The target is the DNA-binding transcriptional regulator ChbR from Enterobacterales.

Target sequence: MMTTEISTAREQQLFNGKNFHVVIYNKTESVSGLHQHDYYEFTVVLTGRYYQEINGKRVLLERGDFVFIPMGSHHQSFYEFGATRILNVGISRRFFEKHYLPLLPFGLVASQVYAVQSAFLGYVESVIASLNFRETEFDEFIELVSFYVINRLRHYREEPVADVTPQWLKIPWKPCMIS

Starting minibinder sequence: MIELTYFEAIETINELYKIFKDMTPEEAKEWLEDNGYEVEVDDDDPDVIVQRIDVGNYRVDVIFMQGKLYEFGIRAQ

A model of the two together, with the target as the first chain:
Amino acid sequence: MMTTEISTAREQQLFNGKNFHVVIYNKTESVSGLHQHDYYEFTVVLTGRYYQEINGKRVLLERGDFVFIPMGSHHQSFYEFGATRILNVGISRRFFEKHYLPLLPFGLVASQVYAVQSAFLGYVESVIASLNFRETEFDEFIELVSFYVINRLRHYREEPVADVTPQWLKIPWKPCMIS
Amino acid sequence: MIELTYFEAIETINELYKIFKDMTPEEAKEWLEDNGYEVEVDDDDPDVIVQRIDVGNYRVDVIFMQGKLYEFGIRAQ
């Protein structure tokens, strides 16, 4: 059966008026469903490893790795190595485009794998394990984590053999890279 | 309200995942209510049903896409 049934996760439903949508838990299923979303997203692996397919390209993600997934990207996860704990953060379109997009270089590739520093990973795990957050502290923590991830991306430079600027970076533009 | 560390809330979510992975949204909601949760349902989009519950001091979204468990969202309150 031919179908247009890629499910779309939507900011309006999931963010509850906040700038971030947060997912942390152990995934043990062998395959998640193929899907897309109308917000920006990153996934950091806290424990274990798994494959993610992003826009048709499968990559291995291990502890301390992250990917950045622009809105509209089609992606699916394959949990073939046992339980994997991830920190998955959606970033609202408005917040990202106002505060983060202007900081990023052209040519980021959604399937590119990056790494956080081991000390940062230890910090995140320590905070998750030991703190009872109040709402403001939680929001501030997630914003701190997201900005750290954006800063890791800021220094990425795509190889000169760019046949396609990633779709989310195809903002028509002025020389000053306001996207 | 029972105060939990974030890790303790995540462990609860891990157990709920195991229970709900093979349930419909309706079955999961019934289970939650039978087990003492107050469930707020957002079904404005019939393809994406969100069941919101309190797990200690956290608000947790149980998210179903096209009738299947998709993921859990979590935020402090």

The structures described here and the effects of every sequence change are computational predictions, not measurements.

## Mutant 1: Glu11Gln/Glu71Leu

For the Glu11Gln/Glu71Leu mutant, the predicted strength of binding shrinks sharply relative to the template, the best design so far, which here is the starting sequence. In the template, Glu11 on helix 1 forms a salt bridge with target Arg85, while Glu71 on strand 4 hydrogen-bonds to target His21 and rests against Val23 and Tyr25. Both charges are removed, and the mutant cannot be placed reliably on the target. Either change could be responsible, and neither is kept.

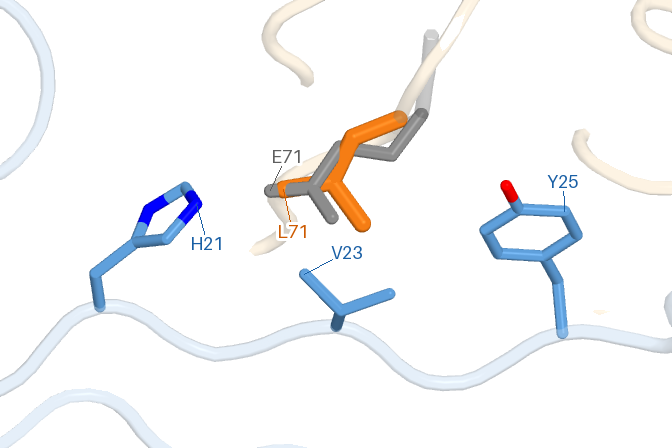
Glu71Leu laid onto the template's pose, with the old side chain in gray, the new one in orange, and target His21, Val23 and Tyr25 in blue. Each close-up shows one of several predicted models, with close polar atoms joined by dashes; some don't hold up in repeat predictions, and the text doesn't count them.

## Mutant 2: Glu71Met

For binding to the target, Glu71Met is predicted to be highly detrimental. No dependable binding mode emerges, so a change at this position alone suffices to upset the modelled complex. Methionine is similar to glutamate in length and could plausibly cover target Val23 and Tyr25, but it is a poor hydrogen-bond partner for His21. The polar tip of the binder's Glu71 therefore appears to matter.

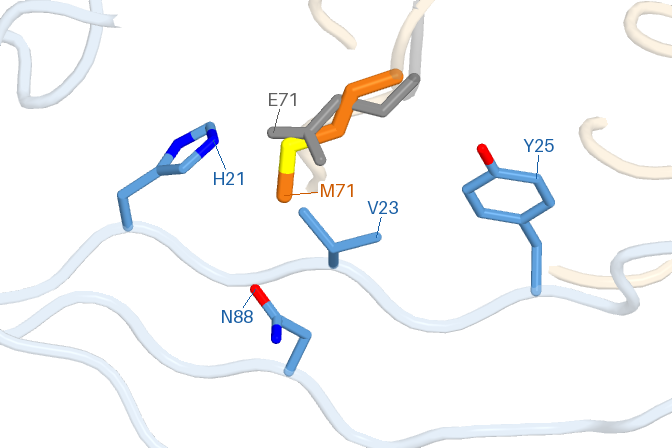
Glu71Met laid onto the template's pose, with target His21, Val23, Tyr25 and Asn88.

## Mutant 3: Asp42Leu/Val48Tyr

Relative to the template, Asp42Leu/Val48Tyr seems to strongly disfavor formation of the modelled complex. Binder Asp42 and Val48, on strands 1 and 2, each lie against target Gln13 and hydrogen-bond to it through their backbones. Larger side chains may crowd this glutamine, although the mutant's placement is too uncertain to show this or to separate the changes.

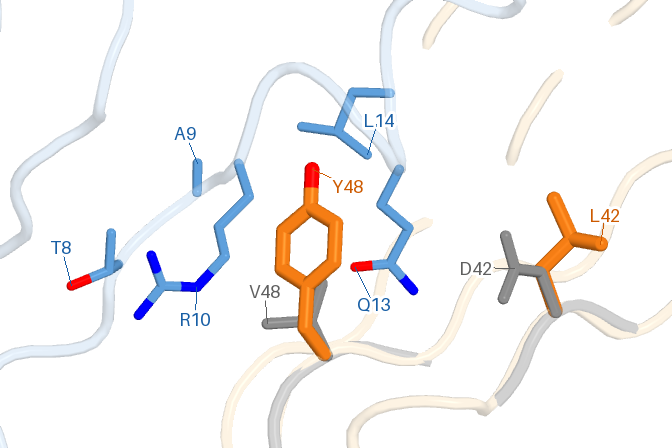
Asp42Leu/Val48Tyr laid onto the template's pose, with target Thr8, Ala9, Arg10, Gln13 and Leu14.

## Mutant 4: Val50Ala

The likely effect of Val50Ala is that predicted binding gets much weaker. Val50, on the binder's second strand, also touches target Gln13, and the alanine mutant yields no trustworthy complex. Removing two methyl groups may loosen that fit, or may destabilize the strand, since alanine suits a β-sheet less well than valine.

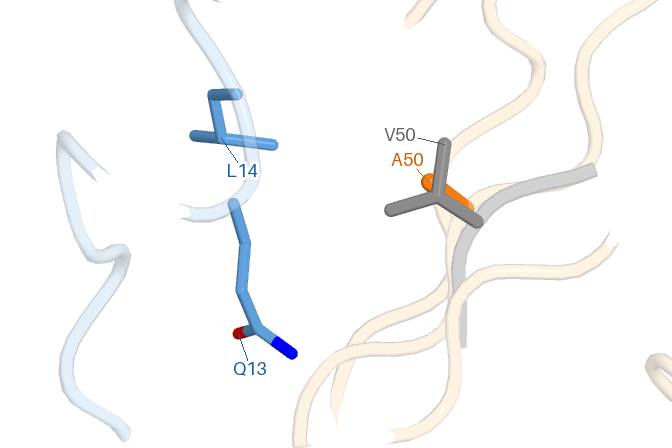
Val50Ala beside target Gln13 and Leu14.

## Mutant 5: Phe7Leu/Ala76Arg

The Phe7Leu/Ala76Arg mutant is set against the template, and its computed binding is found to be inferior. Binder Phe7, on helix 1, originally contacts target Arg85 and Ala129, while Ala76, on strand 4, sits against target Phe133 and Phe138. A long, charged arginine may fit poorly where a methyl group meets these rings. However, the new contacts cannot be assigned with confidence, and Phe7Leu may contribute.

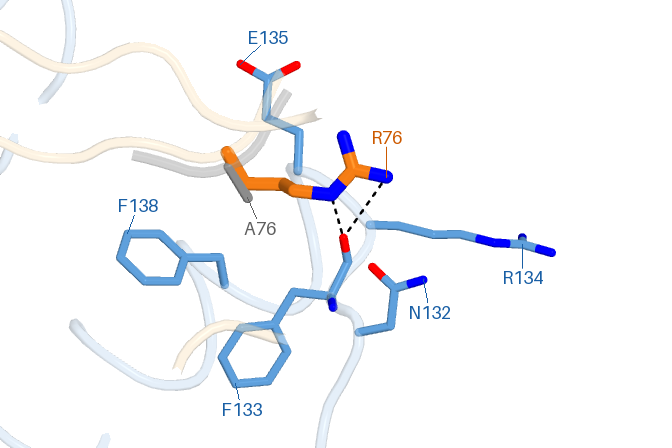
Ala76Arg with target Asn132, Phe133, Arg134, Glu135 and Phe138.

## Mutant 6: Phe7Glu

Phe7Glu leaves the predicted affinity for the target about as it is. Binder Glu7 preserves the backbone hydrogen bond with target Ile128 and the contact with Ala129, and it forms a salt bridge with Arg85, against which the phenyl ring lies in the template. Binder Ala76 also reaches target Arg134. Charge pairing apparently compensates for the lost aromatic packing without surpassing it, and the template is unchanged.

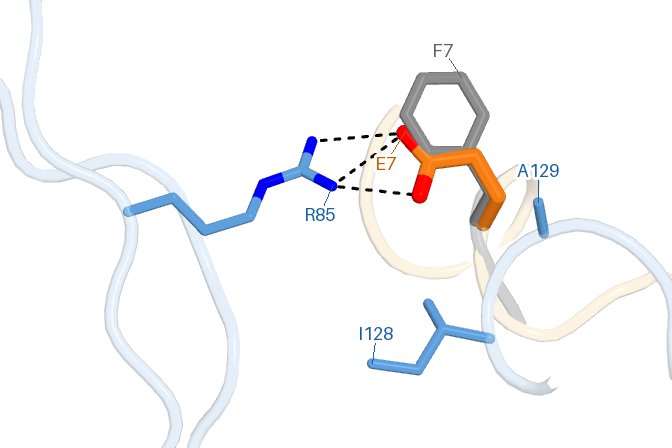
Phe7Glu with target Arg85, Ile128 and Ala129.

## Mutant 7: Val50Ile/Arg75Ile

For the Val50Ile/Arg75Ile mutant, the expected strength of binding falls steeply. In the template, Val50 contacts target Gln13, and Arg75, on strand 4, lies along target Asn16. An extra methyl group may crowd the glutamine, or a nonpolar residue may be a poor neighbor for the asparagine. With no reliable model of the complex, the cause remains open, and both changes are set aside.

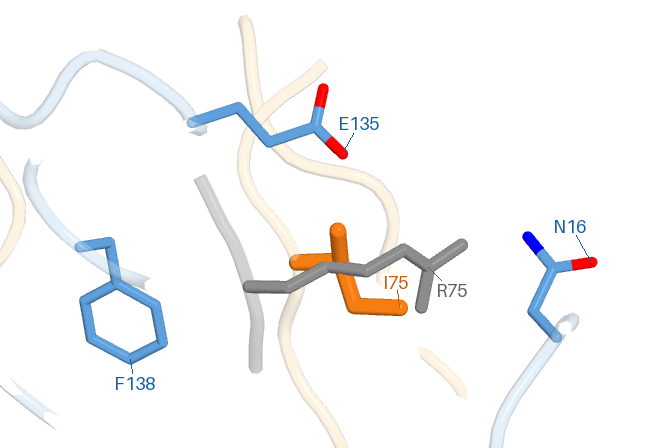
Arg75Ile with target Asn16, Glu135 and Phe138.

## Mutant 8: Glu3Ile/Phe7Glu

For binding to the target, Glu3Ile/Phe7Glu is predicted to be roughly neutral. Glu3, in the binder's N-terminal loop, only grazes target Asn132, whereas Ile3 settles against it. Binder Glu7 again pairs with target Arg85 and contacts Ile128 and Ala129. Since Phe7Glu alone is also neutral, the added loop contact appears to count for little, and the starting sequence remains the template.

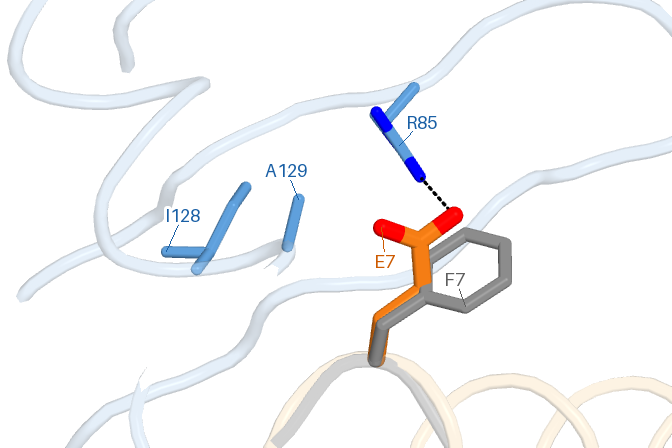
The Phe7Glu change of this double mutant, with target Arg85, Ile128 and Ala129.

## Mutant 9: Phe7Glu/Tyr70His

Relative to the template, Phe7Glu/Tyr70His seems to favor formation of the predicted complex. On binder strand 4, His70 keeps the backbone hydrogen bond to target Lys27 and the packing against His35, but loses the tyrosine's hydrogen bond to His35. Binder Glu7 holds target Ile128 and Ala129, here without the salt bridge to Arg85. Elsewhere, binder Thr5, Ile13 and Tyr58 gain contacts with target Ala129, Ile24 and Phe138, respectively.

Because Phe7Glu is neutral by itself, the gain points to Tyr70His, alone or in concert with it; the smaller ring may let the binder seat more closely. Both changes enter the template.

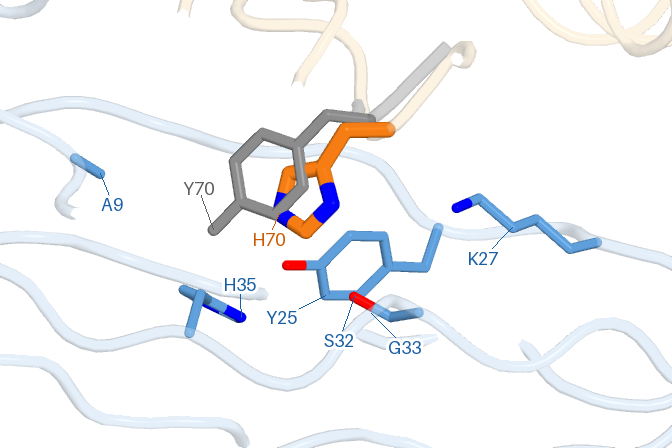
Tyr70His with target Ala9, Tyr25, Lys27, Ser32, Gly33 and His35.

## Mutant 10: Asp42Asn/Gln77Lys

The likely effect of Asp42Asn/Gln77Lys is that modelled binding gets weaker. Binder Asn42 still touches target Gln13, but hydrogen-bonds to it through the side chain instead of the backbone. At the binder's C terminus, Lys77 makes a backbone hydrogen bond with target Glu135, which Gln77 scarcely reaches. Binder Gln66 and Arg75 gain contacts with target Ser7 and Lys18, while binder Ile13 loses target Ile24. These exchanges do not readily explain the decline, and neither change is retained.

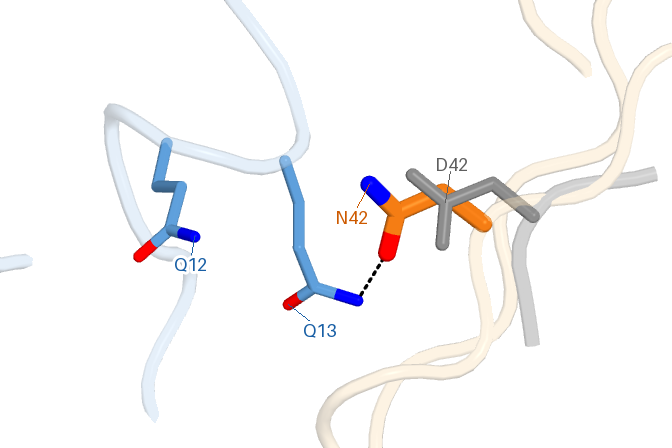
Asp42Asn beside target Gln12 and Gln13.

## Mutant 11: Tyr6Leu

Tyr6Leu greatly improves the predicted affinity for the target. In the template, Tyr6 projects from helix 1 into a hydrophobic patch formed by target Val22, Ile24, Ile128, Phe133 and Phe138. Leu6 retains the contacts with Ile128, Phe133 and Phe138 and makes a backbone hydrogen bond with target Leu131. Binder Ile10 and Ile13 now meet target Tyr25, and Ile10 also reaches target Arg85, while binder Ile13, Phe72 and Ile74 give up interactions with target Ile24.

A compact side chain without a hydroxyl probably suits this nonpolar patch better and lets the helix settle. The mutant becomes the template.

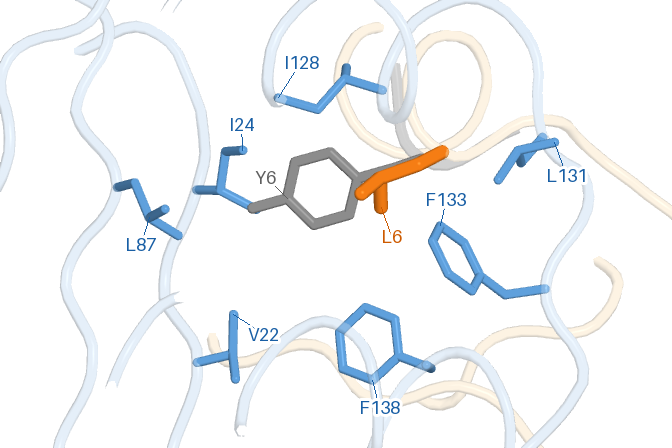
Tyr6Leu with target Val22, Ile24, Leu87, Ile128, Leu131, Phe133 and Phe138.

## Mutant 12: Glu3Ile

The Glu3Ile mutant is set against the template, and its predicted binding is found to be essentially indistinguishable. Binder Ile3 rests on target Asn132, where glutamate only brushes Asn132 and Arg134, and binder Ala76 loses its contact with Arg134. As in mutant 8, this peripheral position seems to matter little, and Glu3 stays.

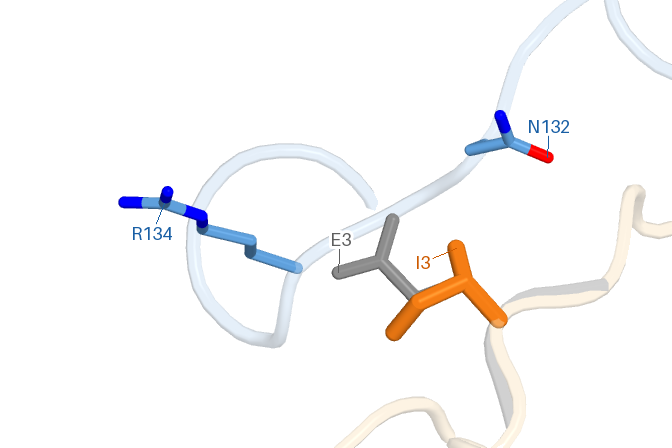
Glu3Ile beside target Asn132 and Arg134.

## Mutant 13: Tyr17Asp/Lys21Ile

For the Tyr17Asp/Lys21Ile mutant, the computed strength of binding grows. On helix 1 of the template, Tyr17 lies across target Tyr25, Lys27 and Thr28 and hydrogen-bonds to the backbone of Glu29. Asp17 still touches Tyr25 but bonds to both the backbone and the side chain of Thr28. Binder Ile21 trades the lysine's salt bridge with target Glu29 for packing against Ser30. Binder Asn14 and His70 gain hydrogen bonds to target Asn26 and Lys27, while binder Asp42 loses its bond to target Gln13.

A short hydrogen-bond acceptor may draw the helix toward this polar stretch of the target, but neither change is tested alone. They are carried forward together.

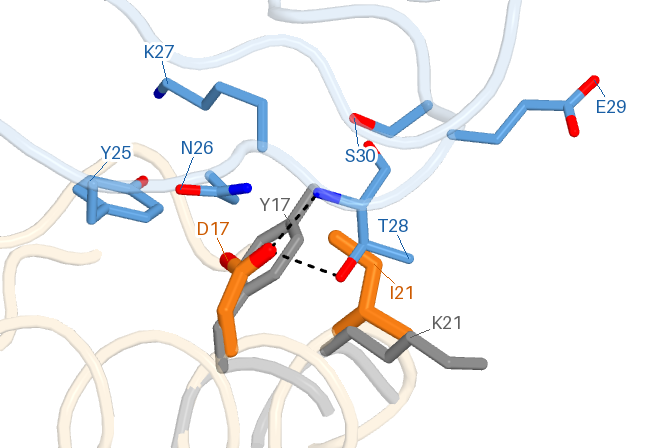
Tyr17Asp/Lys21Ile with target Tyr25, Asn26, Lys27, Thr28, Glu29 and Ser30.

## Mutant 14: Glu71Arg/Phe72Val

For binding to the target, Glu71Arg/Phe72Val is predicted to be detrimental. Binder Arg71 lies against target Val23 and Tyr25 but lacks the glutamate's hydrogen bond to His21, and binder Val72 hardly reaches Tyr25, on which Phe72 rests. The binder shifts: its Asp17 gains a salt bridge with target Lys27 and its Ile74 a backbone bond with target Ile24, but its Leu6 and Glu7 part from target Phe138 and Ile128, respectively. Altering strand 4 thus seems to loosen helix 1 as well, and the template stands.

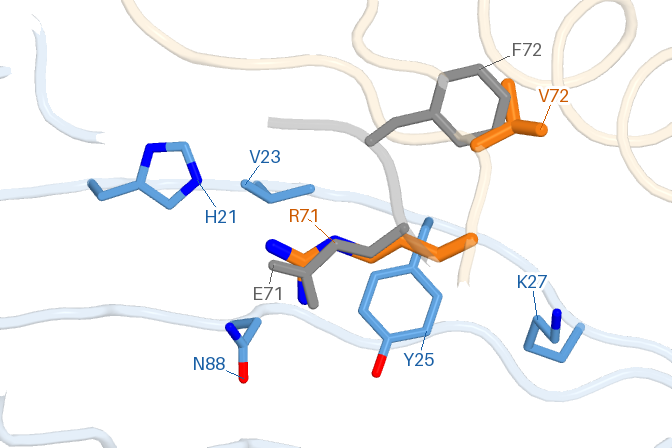
Glu71Arg/Phe72Val with target His21, Val23, Tyr25, Lys27 and Asn88.

## Mutant 15: Ile10Leu

Relative to the template, Ile10Leu seems to disfavor formation of the modelled complex. Binder Ile10 spans target Ile24, Tyr25 and Arg85, whereas Leu10 touches only Ile24. Further along helix 1, Asn14 and Asp17 lose hydrogen bonds to target Asn26 and Thr28. Since the two side chains are isomers, the loss probably reflects where they branch, and isoleucine is retained.

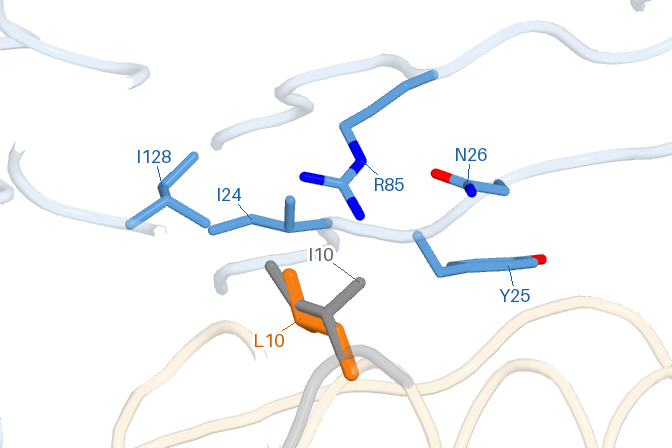
Ile10Leu with target Ile24, Tyr25, Asn26, Arg85 and Ile128.

## The resulting design and the preferences of ChbR

The best design of the series is mutant 13, which carries Tyr6Leu/Phe7Glu/Tyr17Asp/Lys21Ile/Tyr70His. It is predicted to bind far better than the starting sequence, and its interface is modelled with confidence.

Final sequence: MIELTLEEAIETINELDKIFIDMTPEEAKEWLEDNGYEVEVDDDDPDVIVQRIDVGNYRVDVIFMQGKLHEFGIRAQ

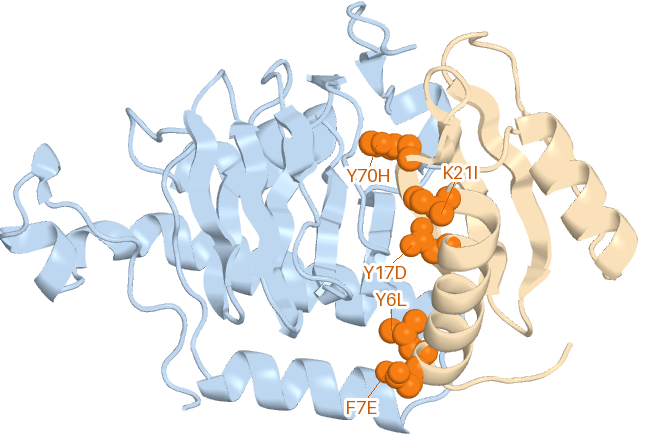
The whole final complex, with the target in pale blue, the binder in pale orange and the side chains that differ from the start as orange spheres.

The predictions favor an interface carried largely by binder helix 1 and strand 4. On the helix, they prefer leucine to tyrosine at position 6, against target Ile128, Phe133 and Phe138, and β-branched isoleucine to leucine at position 10, against target Ile24, Tyr25 and Arg85. Short polar residues at binder positions 14 and 17 bond to target Asn26 and Thr28, with Asp17 favored in combination with Ile21. Binder position 7 accepts phenylalanine or glutamate, and position 3 glutamate or isoleucine.

On strand 4, the favored arrangement has His70 against target His35, tested only alongside binder Glu7, and Glu71 hydrogen-bonded to target His21. On strand 2, Val50 rests against target Gln13. The clearest things to avoid are a nonpolar residue at binder position 71 and trimming position 50 to alanine. Less directly, since the evidence comes from paired changes, the predictions favor keeping the binder's compact Asp42 and Val48 beside target Gln13, its aromatic Phe72 on target Tyr25, its Arg75 along target Asn16, and its small Ala76 against target Phe133 and Phe138.